Target, the AgmX/PglI C-terminal domain-containing protein of Sandaracinus amylolyticus (possibly one domain of it): MLALALALVSLARADVPPPRPWYALVVREVRVVEAHAPTEDRDRAVLDVHRAMAGFVERVERCARDHGAGAEQGIVRARVRFDRSELPTRTSVVESTLGSAHRACVAEVLPSLAMRPAPRGDVTLDVVIASERRFAW

Starting nanobody (VHH), numbered sequentially like the target: QVQLVESGGGLVQPGGSLRLSCAASGSIGRIVQMGWYRQAPGEQRESVASMSISGYTYYADSVKGRFTISRDNAKNTVALQMNSLKPEDTAVYYCHAYDLPDDEADIYWGQGTQVTVSS

Predicted complex (target, then binder):
């Protein structure tokens, strides 16, 4: 009886699976790569883009799921140019190790990034977004 | 290579309504975002509202509850329903759109339409 009870407890503990991983998008980096604008406009561009980021990554994740993207790890590097404008005058995906759904969804959402007020010149940013492995709960 | 054609501006009394429309034409890839900016004399340009192709909306705090943006993705049109208009809404309203044929998006602007709310 005692040996059987210990075996049952041991089997129950041994059968607990590890937590399942999931992936979360995070903004890894926002960096000025070129600017012809006052320093305060350059610094503000980085802050404005970071402030927008929680809504940005959530929209990308939803878009990617709607286009059938599975769980995957990797990055997207994007480029955003503001030329005397609150809105980007150009956006691009420069590099991606993520699949086409994540890449396309980043490209779709990039134009929603804004500087307020507009810079007094041009500012170009690189934005690196990573899909990073996490465990559930 | 994308042209934006605006319509619907005009003169209204306070409390009145107007509906602005904007249609994209030309060599269109995929218009991922459309929206409206405005500029009053002596003021900075202000974002009013925008909508993504996925249906996400933005509204400036000054227009929330009074203005409604809508899109017809198939026709590449955006509309702004402006209710409960105030003299402070007087401005030139500009349509904008981002066209995304590939991994690059360029912004395009309309020429603007005047909205005047007279007291």
């Amino acid at each position: 009886m005692l040996a059987l009870a210990l075996a049952l407890v041991s089997l129950a503990r041994a059968d607990v699976p590890p937590p399942r991983p999931w992936y979360a998008l995070v903004v890894r980096e926002v960096r000025v790569v070129e600017a012809h604008a006052p320093t305060e406009d350059r610094d503000r561009a980085v802050l404005d883009v970071h402030r927008a980021m929680a809504g940005f990554v959530e929209r990308v994740e939803r878009c990617a799921r709607d286009h059938g993207a599975g769980a995957e790890q990797g990055i997207v590097r994007a480029r955003v140019r503001f030329d005397r404008s609150e809105l980007p005058t150009r956006t691009s995906v420069v590099e991606s190790t993520l699949g086409s759904a994540h890449r396309a969804c980043v490209a779709e959402v990039l134009p929603s990034l804004a500087m307020r007020p507009a810079p007094r010149g041009d500012v170009t940013l690189d934005v690196v977004i990573a899909s990073e492995r996490r465990f559930a709960w | 290579q994308v042209q934006l054609v605006e319509s619907g501006g005009g003169l209204v009394q306070p409390g009145g309504s107007l509906r602005l429309s904007c249609a994209a034409s030309g060599s269109i890839g995929r218009i991922v975002q459309m929206g409206w900016y405005r500029q009053a004399p002596g003021e900075q340009r202000e974002s009013v509202a925008s909508m993504s192709i996925s249906g996400y909306t933005y509204y400036a705090d000054s227009v929330k509850g009074r203005f409604t943006i809508s899109r017809d993705n198939a026709k590449n049109t955006v509309a702004l329903q402006m209710n409960s208009l105030k003299p402070e809404d007087t401005a030139v309203y500009y349509c904008h759109a981002y066209d995304l044929p590939d991994d690059e998006a360029d912004i395009y602007w309309g020429q603007g339409t005047q909205v005047t709310v007279s007291s």

The site combined a target strand (T89 to V93), neighbouring loops (D83 to P88, A114, R116) and helical residues including R59, R103, A107, E108, P111 and S112. The binder's CDR3 paired backbone to backbone with the strand, while CDR1 and CDR2 mainly met the helices. All structures and binding effects were computed, not measured. Each round was compared with the reference, the best design up to then.

In round 1, E104V+D106E in CDR3 was predicted to bind better and became the reference. Binder E104 had rested against target S92, and valine touched R90 as well. The longer acid at 106 kept the salt bridge to target R90. Valine's preference for strand conformations may have helped, though neither edit was tested alone.

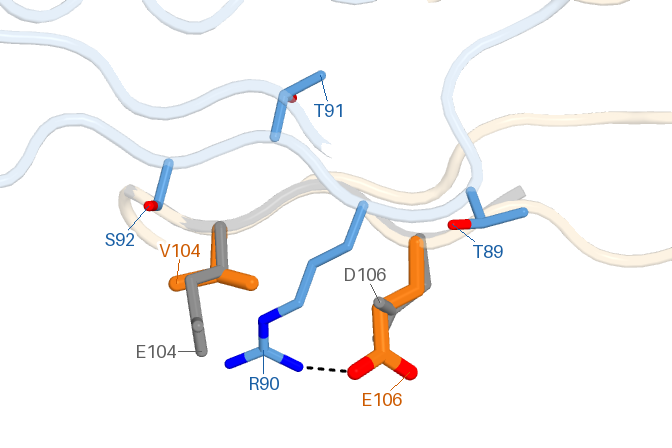
E104V+D106E beside target T89 to S92, with old side chains gray, new ones orange and target residues blue. Only one of the repeated predictions is pictured each time, with dashes for its possible hydrogen bonds; some don't hold up in repeat predictions, and the text doesn't count them.

Round 2, L100P+D103R+A105G in CDR3, was predicted to be highly damaging, leaving no reliable pose. Binder L100 had covered target A107, while D103 and A105 had made backbone hydrogen bonds to target V93 and T91. D103 had also formed a salt bridge with target R103, which arginine would probably repel. Proline and glycine could have disturbed the loop's shape too.

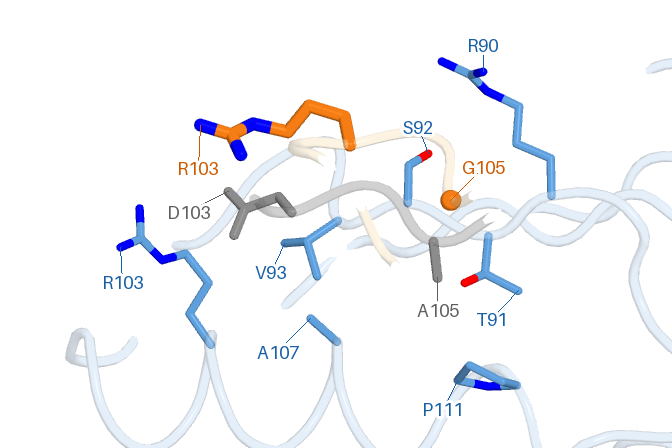
D103R and A105G overlaid on the reference pose, near target T91, V93 and R103.

With D103Q+I107W in round 3, predicted affinity was far lower, and the binder could not be placed confidently. Glutamine removed the charge that had paired with target R103. Tryptophan added bulk where binder I107 had lain against target L87 and T89 and bonded to the T89 backbone. Either change could have been responsible.

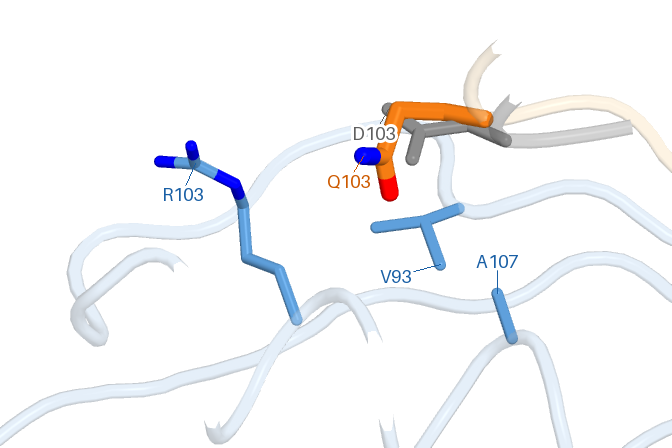
D103Q with target V93, R103 and A107.

Y56F+I107R, in round 4, was much less likely to bind, by the model. Binder Y56 in CDR2 had leaned on target R59 and lost only its hydroxyl, while I107, beside target L87 and T89, became long and charged. With no dependable pose, the old contacts did not explain the drop.

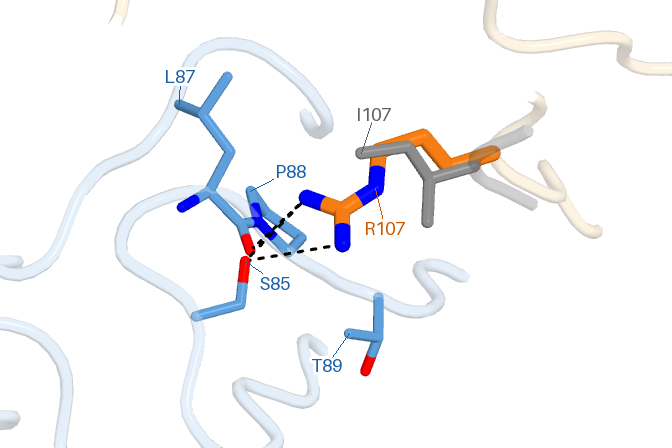
I107R with target S85, L87, P88 and T89.

Round 5 brought Y98Q+A105H in CDR3, predicted to weaken binding greatly. No trustworthy pose emerged. Binder Y98 had packed against target P88 and P111 and hydrogen-bonded to the P88 backbone. Aromatic rings stack well on proline, which glutamine cannot reproduce, and histidine may have crowded the pairing of binder 105 with target T91.

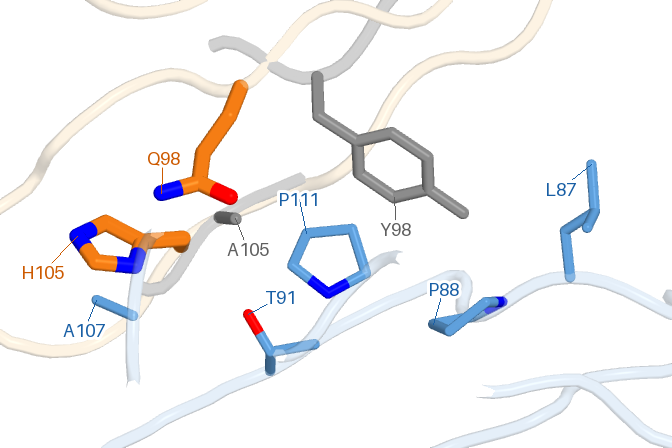
Y98Q+A105H near target P88, T91 and P111.

In round 6, Y58R+V104I was predicted to be tolerated, with little change, so the reference stayed. Binder Y58 in CDR2 had packed against and hydrogen-bonded to target R116. Arginine instead bonded to the backbone of target S112 but brought its positive charge close to R116, effects that may have cancelled. Isoleucine touched target R90 and S92 as valine had.

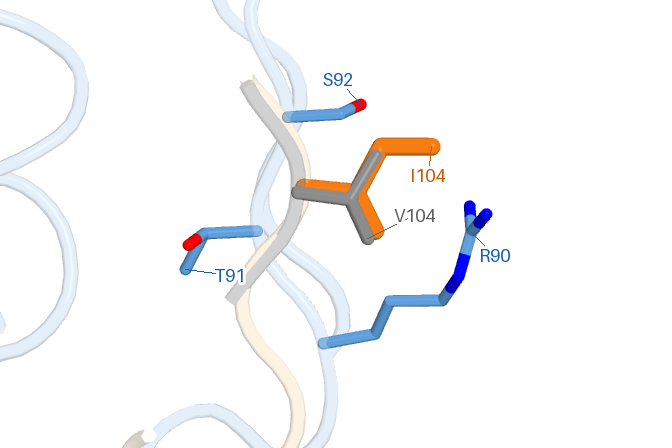
V104I with target R90, T91 and S92.

Round 7 combined Y56F+Y58R, which was predicted to strengthen binding, and both edits were carried forward. Binder F56 still lay against target R59, but R58 found no stable partner, and binder S54 lost its hydrogen bond to target E108. These contacts did not account for the gain. Comparison with round 6 hinted at Y56F, although position 104 also differed.

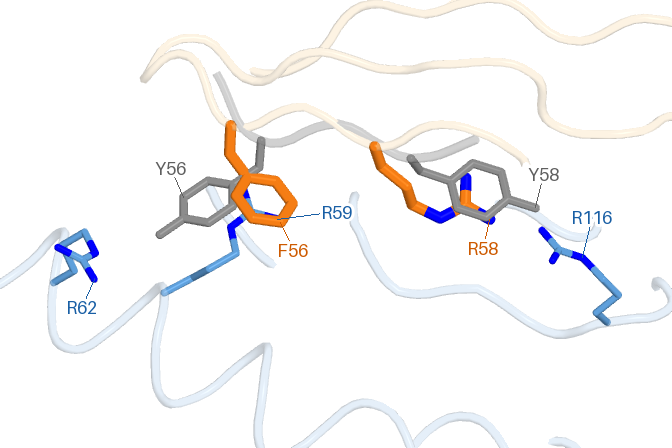
Y56F+Y58R with target R59, R62 and R116.

S52G+A105T, in round 8, was predicted to bind far worse and gave no convincing pose. Binder S52 in CDR2 had only grazed target R59, whereas A105 was paired with target T91. Threonine's branched side chain may have been too large there, though glycine could also have loosened CDR2.

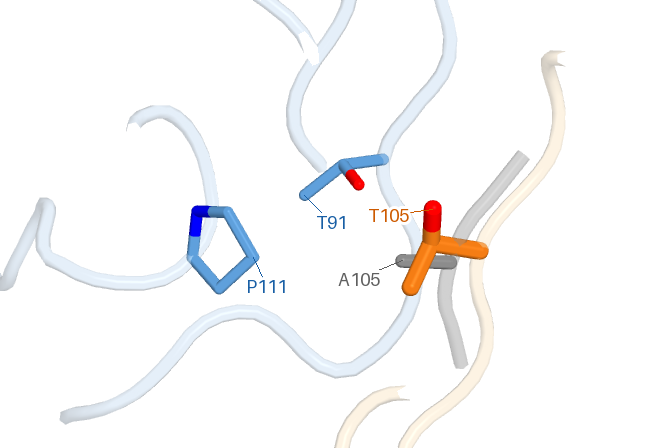
A105T with target T91 and P111.

Predicted affinity was much lower for H96L+E106D in round 9. Leucine touched target L87 as binder H96 had. Aspartate kept the salt bridge to target R90 but lost glutamate's packing against it, and binder S54 regained its bond to target E108. The shorter acid, or an altered CDR3 base at 96, may have been costly, but the contact changes were small for such a fall.

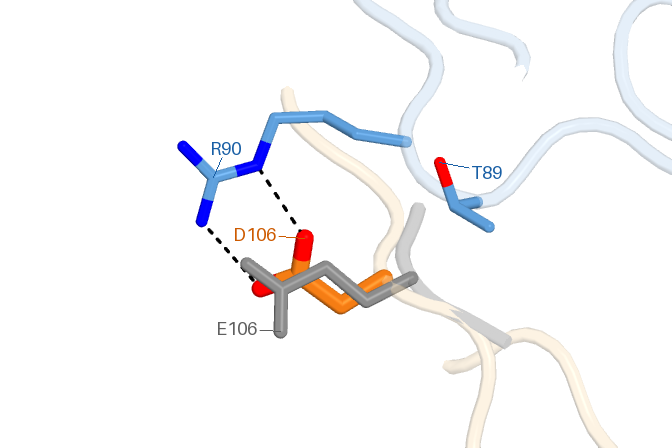
E106D with target T89 and R90.

Round 10, I53F+H96R, was predicted to be very damaging, and the pose became uncertain. Binder I53 in CDR2 had sat against target E108, and H96 against target L87. Both replacements were larger, and arginine put a charge by a hydrophobic residue, so either might have fitted poorly.

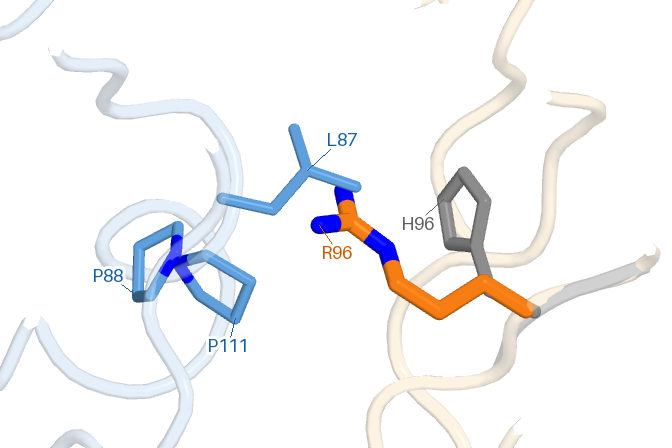
H96R overlaid on the reference pose, with target L87, P88 and P111.

In round 11, V32I+S54N+Y98F was predicted to weaken binding sharply. Binder I32 in CDR1 added target P111 to its contact with E108, and N54 hydrogen-bonded to E108. F98 reached target T89 and T91 as well as both prolines, but had no hydroxyl for the P88 backbone. Binder D103 also stopped packing on target V93, and I107 on L87. The lost hydrogen bond and a shifted CDR3 may have outweighed the added contacts.

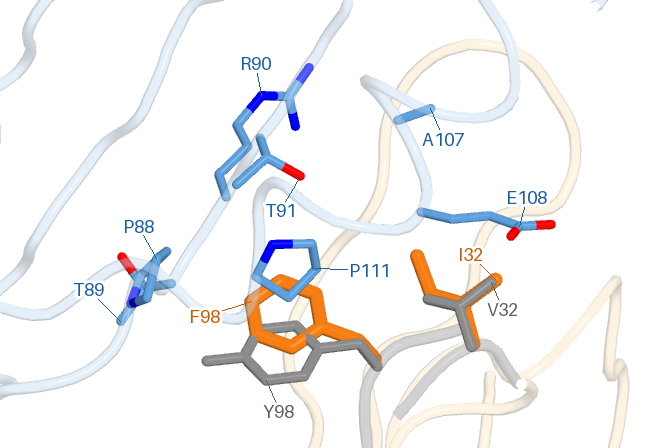
Y98F and V32I near target P88, T89, T91, E108 and P111.

By the model, F56Q+A105W in round 12 was far less likely to bind, with no settled pose. Glutamine removed the binder ring that had lain on target R59. Tryptophan placed great bulk at the pairing with target T91, plausibly holding the backbones apart.

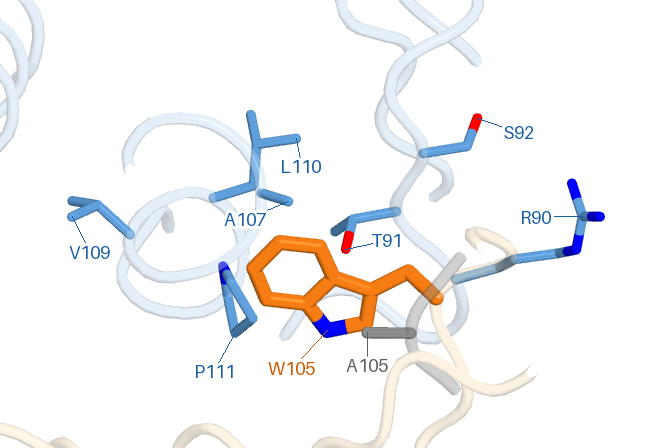
A105W overlaid on the reference pose, near target T91, A107 and P111.

Y98W+I107L, in round 13, was predicted to bind much worse and could not be positioned reliably. Tryptophan remained aromatic but was wider than binder Y98 and lacked the hydroxyl that had reached target P88. Leucine changed the shape presented to target L87 and T89. The two effects could not be separated.

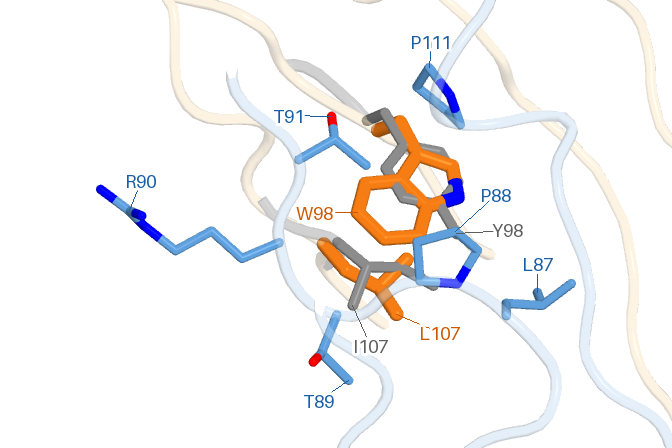
Y98W+I107L overlaid on the reference pose, near target L87, P88, T89 and P111.

In round 14, S52T+P101K+I107R was predicted to be advantageous and became the reference. Binder T52 only brushed target S112, and position 101 had no lasting contact before or after. R107 kept the backbone pairing and packing with target T89, and added a salt bridge to D83 and hydrogen bonds to S85 and the backbones of L87 and P88. Binder Q33 gained contact with target S112, and Y37 with S85, while H96 left L87. Arginine's reach into this polar loop was the likeliest cause of the gain. Yet I107R had fared badly in round 4, so its value apparently depended on the surrounding sequence.

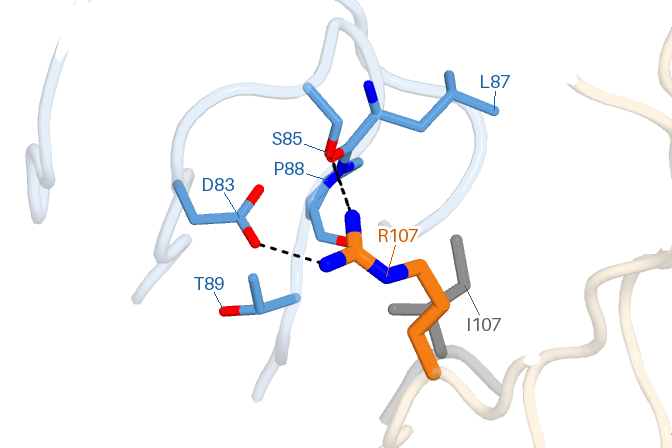
I107R with target D83, S85, L87, P88 and T89.

Round 15, R30N+Y98V, gave a far lower predicted affinity and was not kept. Asparagine in CDR1 gave up binder R30's salt bridge to target E108. Valine still touched target P111 but lost tyrosine's packing and hydrogen bond at P88. Binder T52 picked up target E108, Q33 rearranged at S112, and Y37 left S85. The lost salt bridge and ring probably both mattered.

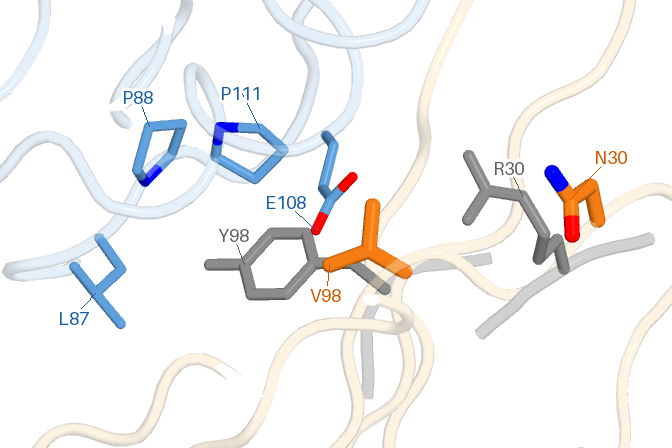
R30N+Y98V with target L87, P88, E108 and P111.

The best design overall came from round 14 and carried S52T+Y56F+Y58R+P101K+E104V+D106E+I107R. It had a confidently modelled interface and was predicted to bind far better than the start.

Final sequence: QVQLVESGGGLVQPGGSLRLSCAASGSIGRIVQMGWYRQAPGEQRESVASMTISGFTRYADSVKGRFTISRDNAKNTVALQMNSLKPEDTAVYYCHAYDLKDDVAERYWGQGTQVTVSS

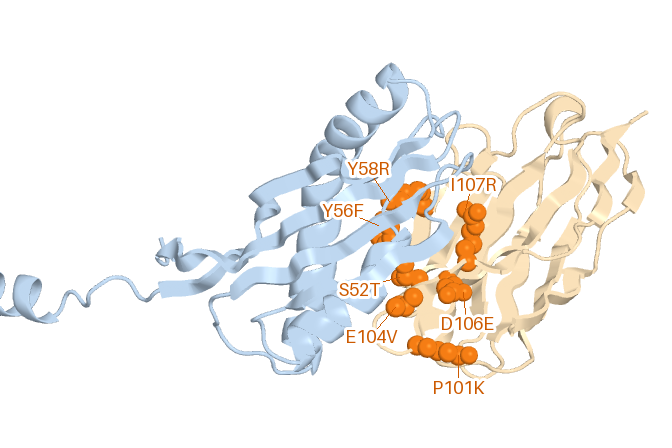
The final complex, with the target pale blue, the binder pale orange and side chains that differ from the start as orange spheres.

For this target, the predictions favored a CDR3 whose backbone at 103, 105 and 107 paired with target V93, T91 and T89. Along it, they favored aspartate at binder 103 and glutamate at 106, facing target R103 and R90, valine or isoleucine at 104, and alanine at 105. Tyrosine at binder 98 supplied both a ring for target P88 and P111 and a backbone hydrogen bond. Arginine at binder 107 could engage the target's D83 loop, given a suitable background. Outside CDR3, the favored design kept binder R30 opposite target E108 and an aromatic ring at 56 against target R59.

The predictions argued against removing the acid at binder 103, putting glycine or larger residues at 105, and replacing Y98 or H96. Every such variant was predicted to bind far worse, but each carried other edits, so these remain inferences about single positions.